Edits to a minibinder against a Brevundimonas NlpC/P60 protein

The target was an NlpC/P60 domain-containing protein from Brevundimonas.

Target sequence: MLMTVPADLEDRAADLIGRPFLAKGDAPSGWDCRGLARWCLREWCGVTVPDYQDLYAAGIVSPGGRRERARLLAEGLGATWRPVQPQPGAVALLSWLGQAGHVGFMLSATRILHADIRVGTATFDLTDPAAAYRLKGAFVPAFVTDIRHA

Starting binder sequence: HAEEELAEAQAILAVLEKRFNKVVPKVDDLEDQVDDVLDEIEENGGASPAQIRELARLIRQYDKNERKLNKIAAKMLVQMRKIAELEAALA

Predicted structure:
């Protein structure tokens, strides 16, 4: 499948800054990190990915707690996603205190849009070494075989 | 003399990178410890006073080391800009 990434991601992201954080949310009225990334892929790139909220909505409790649930979600990303170089349209896996399995949507090779529980929708910049160490990988869905930047 | 200034800035940056990389594992380890305590709290359906105190201690240590990373990164940025300017001048 071809994923077409718009050239104006920074302009689109600017309209979202400050949107509230909402656990399990999936719309600009309120979303978490995963819901934001899914929304950006669908609305900006035409790519629809599974929502793993149903793994938790059925009352399934991970035997290992929140880190094990985050690991299972990350394994789902790893099983159905493929690693790419940091680039516009990729999903970034991030190290973030108290948010195991944190993800963001890449606006460029160095700029990431994400839903921060403290401040809501925000960006950060990997050209700062204090931010760069947080990036643990960049990914696109495995069914995306070709990426074009408009 | 610009060549000597470039070599000096590169040497300072290398020292700063080494210091930065020594602190990163401490921050990563503290994140893991916070995650472990949060897992215990979730599994138990609540936090004991001892767990709340441990979490507060870990977060203070995390903040201390994150501030150290920020200070080193700021010094690294100064040298990175200086290197870029000197390389442009020598081109």
């Amino acid at each position: 499948m071809l994923m077409t990434v718009p050239a104006d991601l920074e302009d689109r992201a600017a309209d979202l800054i400050g949107r509230p954080f909402l656990a399990k949310g999936d719309a600009p009225s309120g979303w978490d990190c995963r819901g934001l990334a899914r929304w950006c892929l669908r609305e900006w790139c035409g790519v629809t990915v599974p929502d793993y909220q149903d793994l938790y909505a059925a009352g399934i409790v991970s035997p290992g707690g929140r880190r094990e649930r985050a690991r299972l979600l990350a394994e789902g990303l790893g099983a159905t996603w493929r690693p790419v170089q940091p680039q516009p349209g990729a999903v970034a896996l991030l190290s973030w205190l108290g948010q195991a399995g944190h993800v963001g949507f890449m606006l460029s090779a160095t700029r990431i849009l994400h839903a921060d529980i403290r401040v809501g929708t925000a960006t950060f910049d990997l050209t700062d070494p204090a931010a760069a160490y947080r990036l643990k990988g960049a990914f696109v869905p495995a069914f995306v075989t070709d990426i074009r930047h408009a | 003399h610009a060549e000597e200034e470039l070599a000096e800035a590169q040497a300072i940056l290398a020292v700063l990178e080494k210091r930065f990389n020594k602190v990163v594992p401490k921050v990563d380890d503290l994140e893991d410890q916070v995650d472990d305590v949060l897992d215990e709290i979730e599994e138990n359906g609540g936090a004991s006073p001892a767990q709340i105190r441990e979490l507060a201690r870990l977060i203070r240590q995390y903040d201390k080391n994150e501030r150290k990373l920020n200070k080193i990164a700021a010094k690294m940025l100064v040298q990175m800009r200086k290197i870029a300017e000197l390389e442009a001048a020598l081109a």

All structures and outcomes here came from computational prediction, and real binding may differ.

The first mutant was E31->D + D32->M, in helix 1 of the binder. In the starting design, which served as the reference, E31 hydrogen-bonded to target S95 and rested against L97, while D32 only grazed target R67. The predicted effect was negative. D31 turned to target R66 and the backbone of G98, and M32 lay against R66. The shorter aspartate probably could not reach S95 and L97, though either edit may have been responsible.

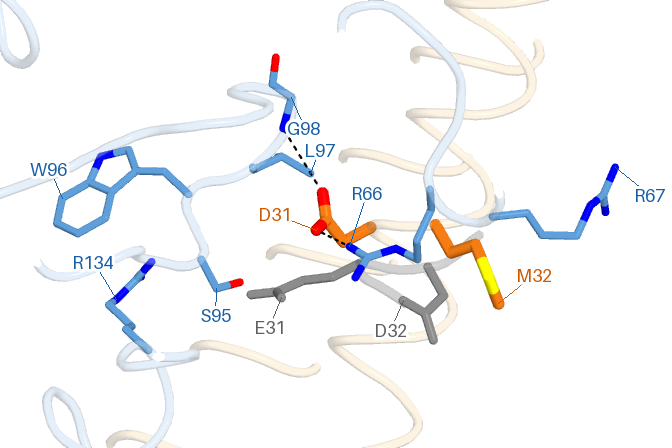
E31->D + D32->M near target R66, S95, L97 and G98, with old side chains in gray, new ones in orange and target residues in blue. Each close-up shows one of several predicted models, with close polar atoms joined by dashes; the text counts only contacts that most of the models share.

E31->D + A73->V paired the same shortening with an edit in helix 2, where A73 sat against target P129 and A130. Predicted affinity was much lower, and no reliable pose emerged. Since D31 had allowed a pose before, the branched valine may have been too large for this spot, but it was not tested alone.

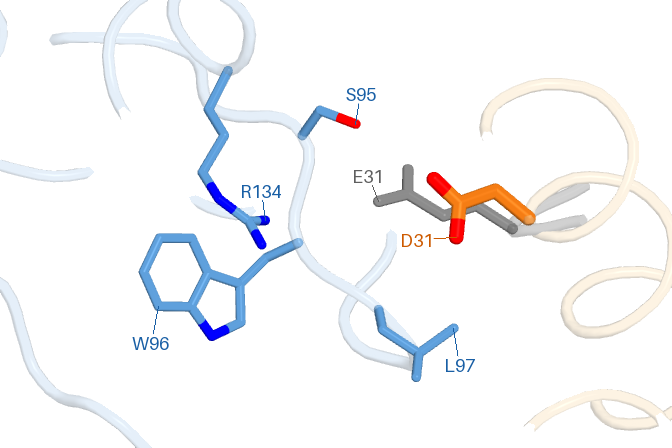
E31->D overlaid on the reference pose, near target S95, W96, L97 and R134.

F20->H changed a helix 1 ring that lay against target P129 and Y133. The mutant underperformed in silico. Histidine made only faint contact with either, and farther away the binder's D35 lost its salt bridge to target R66 and its Y62 lost a hydrogen bond to target R134. Despite some new contacts elsewhere, a smaller, polar ring seemed a poor match for this nonpolar patch.

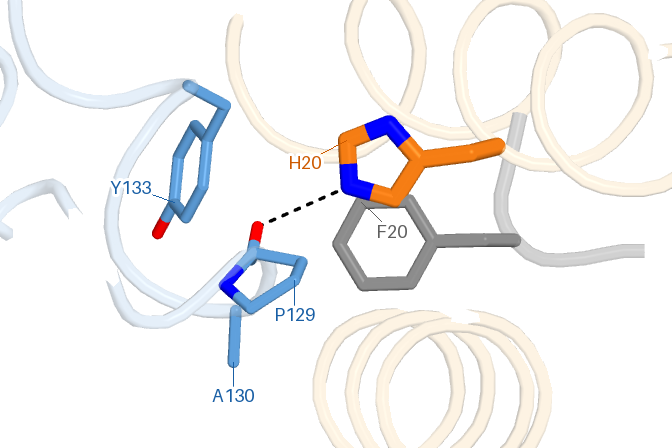
F20->H beside target P129, A130 and Y133.

F20->W put a larger ring against the same target residues, P129 and Y133. It was predicted to destabilize the complex severely. With no dependable pose, there were no contacts to read, but tryptophan may simply have been too bulky.

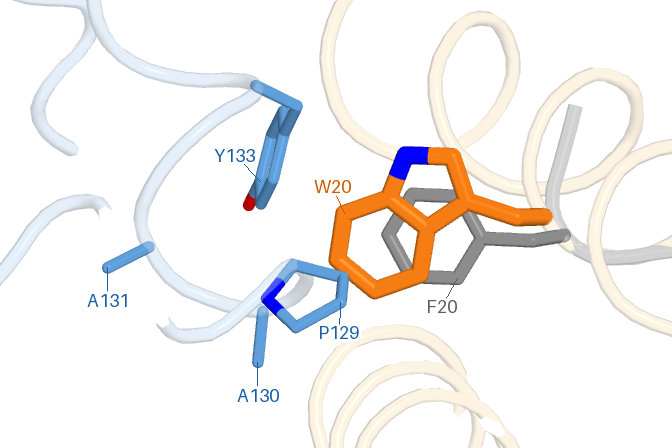
F20->W overlaid on the reference pose, near target P129, A130 and Y133.

D28->E lengthened a helix 1 acid that lay just at the edge of target S95, Y133 and K136. Predicted affinity was higher. E28 formed a salt bridge with K136, presumably because the extra methylene brought its charge within reach, while the binder's V27 loosened from target Y133. This mutant became the reference.

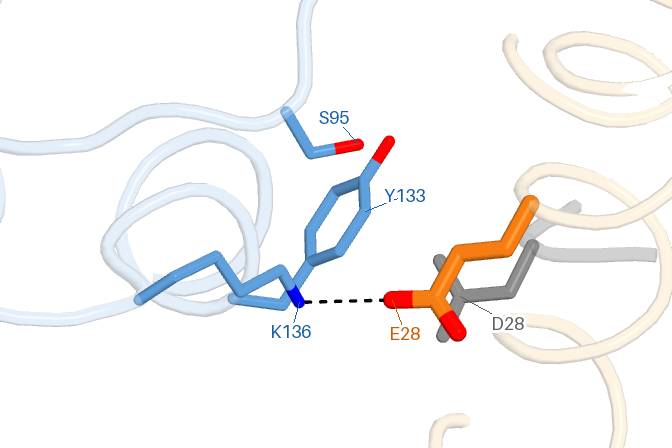
D28->E with target S95, Y133 and K136.

M76->W replaced a helix 2 methionine that rested on target P129. The predicted effect was negative. Tryptophan still covered P129, and the binder's D63 gained a salt bridge to target R118, so the contacts did not explain the decline.

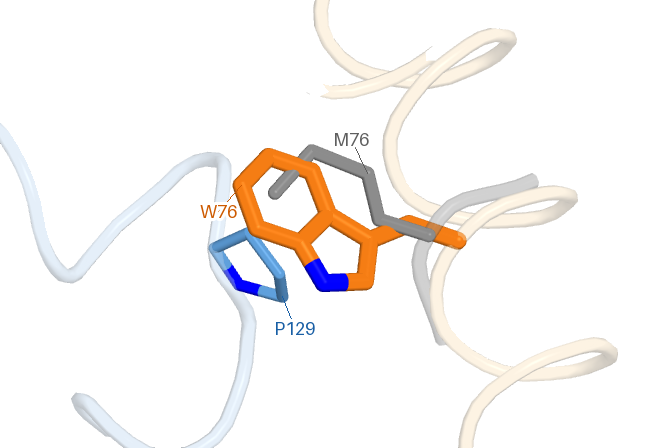
M76->W beside target P129.

N70->T + L77->G edited helix 2, where N70 brushed target A130 and L77 leaned on P129. This mutant underperformed badly in silico. T70 remained marginal and G77 made no lasting contact, although the binder's D32 gained a salt bridge to target R67. Glycine both removes nonpolar surface and tends to weaken helices, making it the likelier, though unproven, cause.

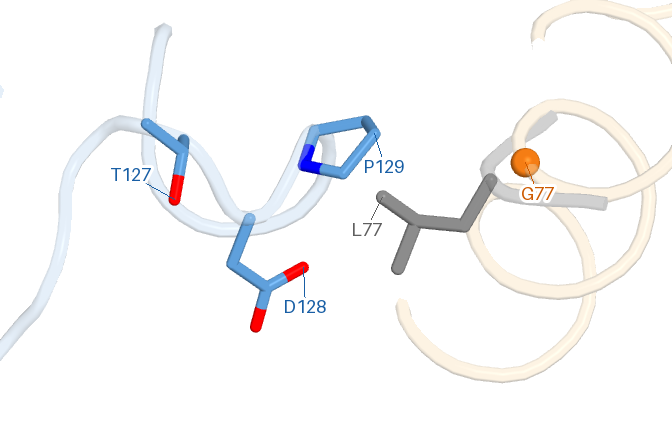
L77->G near target T127, D128 and P129.

V27->M + L38->Q altered two helix 1 residues: V27 was in light contact with target Y133, and L38 lay along target R66. The pair was predicted to destabilize the complex. M27 only skimmed target Y133 and R134, Q38 left R66 and scarcely met G98, and the binder's F20 came away from Y133. Lost nonpolar packing was a plausible cause, but the edits could not be separated.

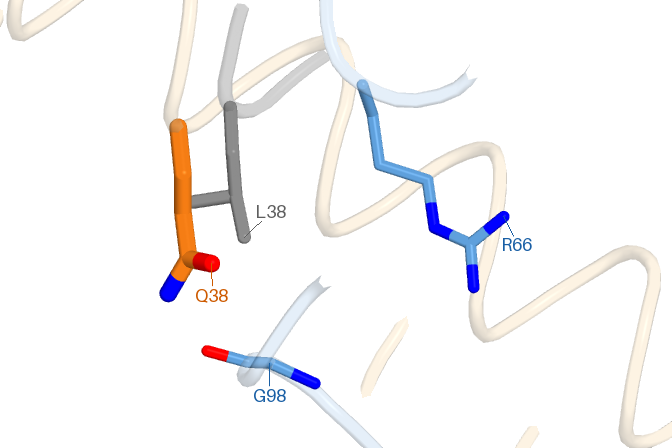
L38->Q near target R66 and G98.

Y62->V removed a helix 2 ring that packed against target L97 and hydrogen-bonded to R134. Predicted affinity fell. Valine hardly reached L97 and had no hydroxyl to offer R134, and the binder's E31 also lost its bond to target S95. The tyrosine appeared to help seat this part of the interface.

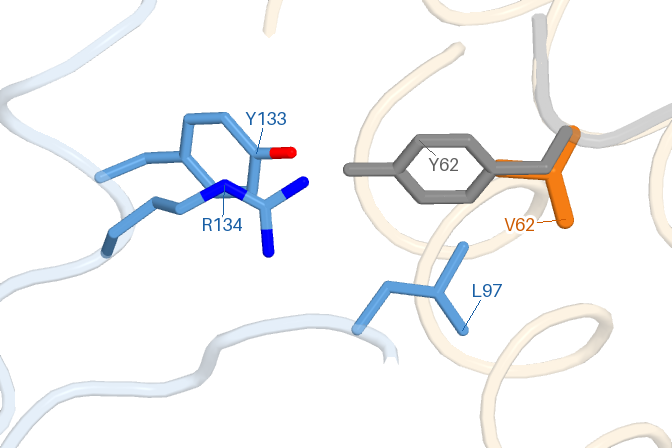
Y62->V with target L97, Y133 and R134.

Y62->F + M76->F kept the ring against target L97 but dropped the hydroxyl that met R134, and also replaced the methionine on target P129. The predicted effect was strongly negative, and the binder could not be placed with confidence. The missing hydrogen bond, a rigid ring at position 76, or both could have been responsible, in line with the earlier single edits at these positions.

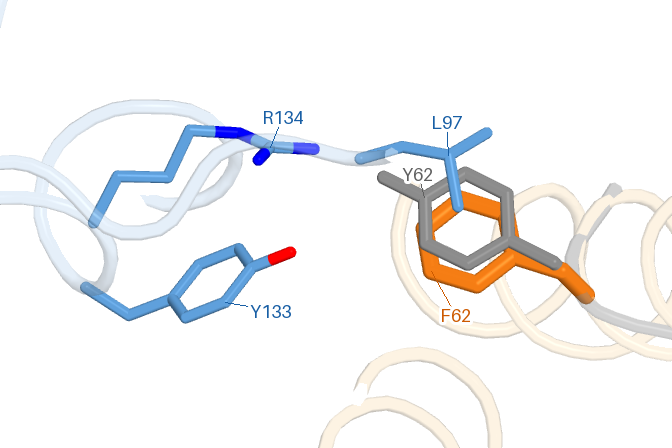
Y62->F overlaid on the reference pose, near target L97, Y133 and R134.

D35->M replaced a helix 1 aspartate that formed a salt bridge with target R66. Predicted affinity dropped sharply. Methionine pressed against target R66, G98 and A100, so it did not lack contacts. Its long side chain may have crowded the target loop at G98 to A100, besides giving up the charge pair.

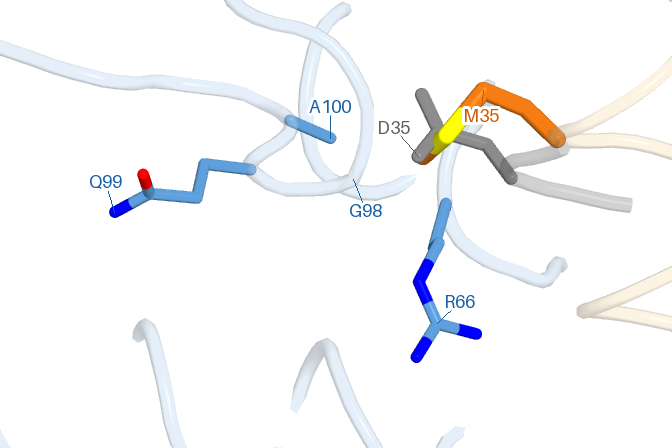
D35->M with target R66, G98, Q99 and A100.

E28->A cut back the glutamate that paired with target K136. It underperformed the reference in silico. Alanine had no persistent contact with the target, which supported the idea that this position needed both length and negative charge.

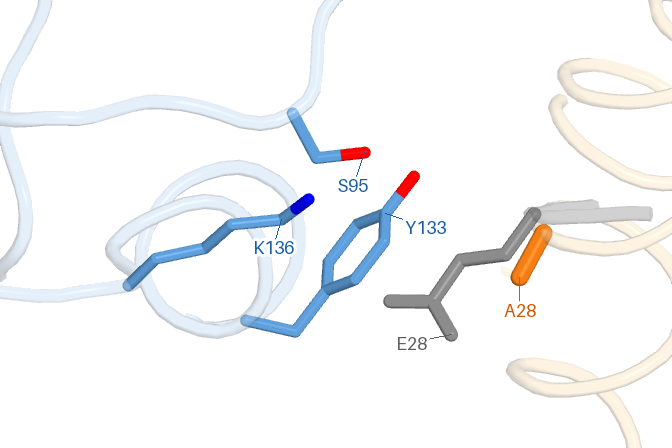
E28->A near target S95, Y133 and K136.

The next mutant was E31->Q + N70->K. In the reference, E31 hydrogen-bonded to target S95, lay against W96 and L97 and formed a salt bridge with R134, while N70 was only just in touch with target A130. The edits were predicted to stabilize the complex. Q31 kept S95 and L97 without the salt bridge, and K70 stayed peripheral. The contacts did not account for the gain, and neither edit could be credited alone. Both were carried into the new reference.

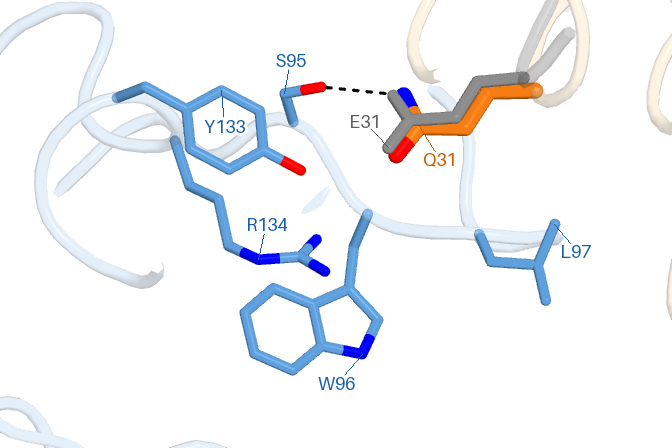
E31->Q with target S95, W96, L97 and R134.

F20->I + E42->W changed both ends of the contact face of helix 1. F20 covered target P129, A130 and Y133, and E42 paired with target R69. Predicted affinity was about the same. I20 held only P129, but W42 settled on target P63, G64 and G65, and the binder's V27, E28 and Q31 picked up contacts with target Y133. Gains may have offset losses, and the reference was kept.

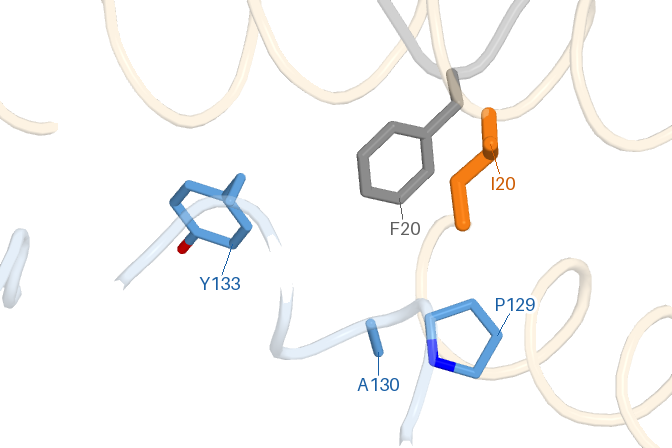
F20->I beside target P129, A130 and Y133.

Q31->E + L69->V restored the acid where Q31 met target S95 and L97, and shortened a helix 2 leucine that rested on target Y133. The predicted effect was roughly neutral, so neither edit was kept. E31 regained target W96 and R134, V69 lay against target A130 instead of Y133, and the binder's L38 reached target G98. Unless the edits cancelled each other, length seemed to matter more than charge at position 31.

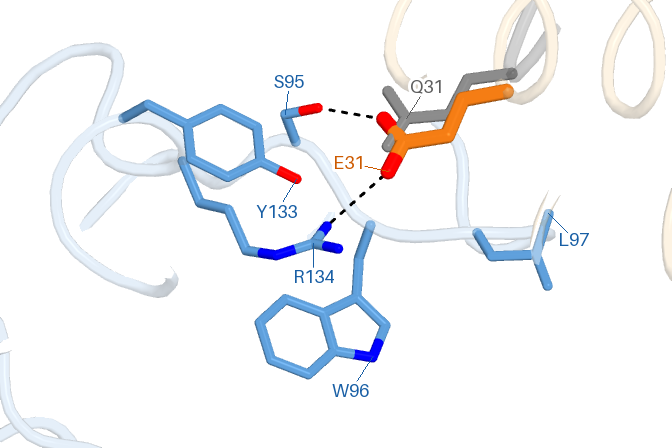
Q31->E with target S95, W96, L97 and R134.

D35->A + L77->Y removed the aspartate paired with target R66 and enlarged the leucine lying on target D128 and P129. This mutant outperformed the reference in silico and replaced it. A35 sat against target Q99, and Y77 against P129. The binder's E28 added contacts with target S95 and Y133 and its L38 met target G98, while its Q31 left target L97. Alanine may have let helix 1 approach the loop that methionine seemed to crowd, though the tyrosine could also have driven the gain. Evidently a design could do well without the salt bridge from position 35.

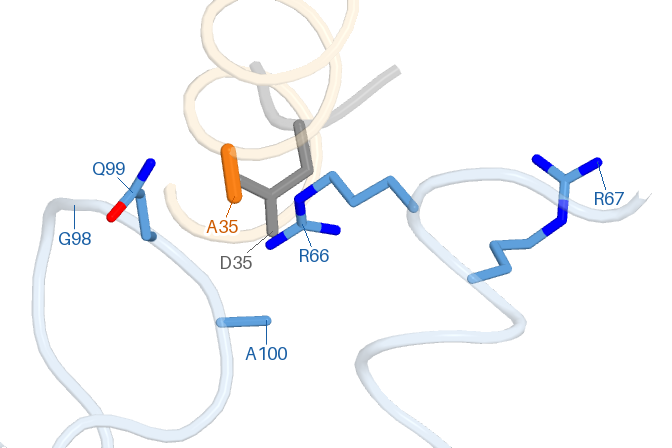
D35->A with target R66, G98, Q99 and A100.

V27->T added a hydroxyl to a helix 1 residue on the fringe of target Y133. Predicted affinity was essentially unchanged, and the edit was not kept. The similarly shaped threonine was just as loosely engaged, suggesting that this position contributed little.

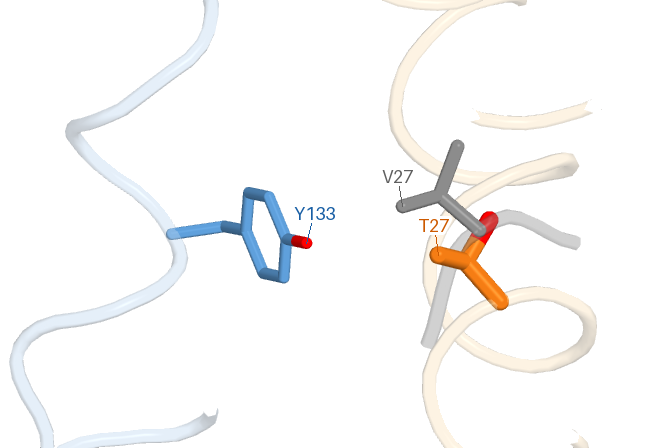
V27->T beside target Y133.

The best design overall carried D28->E + E31->Q + D35->A + N70->K + L77->Y. It far outperformed the starting design in silico, and its interface was predicted with confidence.

Final binder sequence: HAEEELAEAQAILAVLEKRFNKVVPKVEDLQDQVADVLDEIEENGGASPAQIRELARLIRQYDKNERKLKKIAAKMYVQMRKIAELEAALA

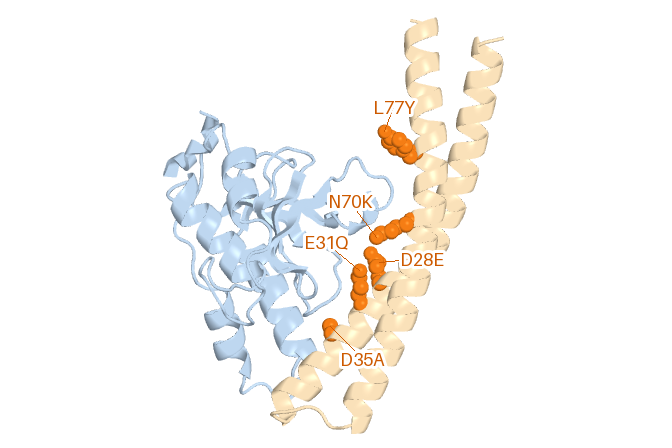
The final complex, with the target in pale blue, the binder in pale orange and side chains that differ from the start as orange spheres.

Overall, the predictions favored nonpolar cover for target P129, A130 and Y133, supplied by the binder's F20, V24, L69, A73, M76, Y77 and M80. At the target loop from S95 to Q99, they favored glutamine or glutamate at binder position 31 to reach S95, a small residue at 35, and nonpolar V34 and L38. Tyrosine was preferred at binder position 62, where it met both target L97 and R134. The target's basic residues were matched by acids on the binder. The best supported pair was binder E28 with target K136, and in the final model the binder's D36, D39, E42, D63 and E66 paired with target R66, R69, K24, R118 and R134, respectively.

The predictions disfavored histidine or tryptophan at binder position 20, side chains shorter than glutamate at 28, methionine at 35, valine at 62 and tryptophan at 76. Aspartate at 31, glutamine at 38, phenylalanine at 62 or 76, valine at 73 and glycine at 77 also appeared in poorer mutants, but only alongside a second edit, so the case against each was less certain.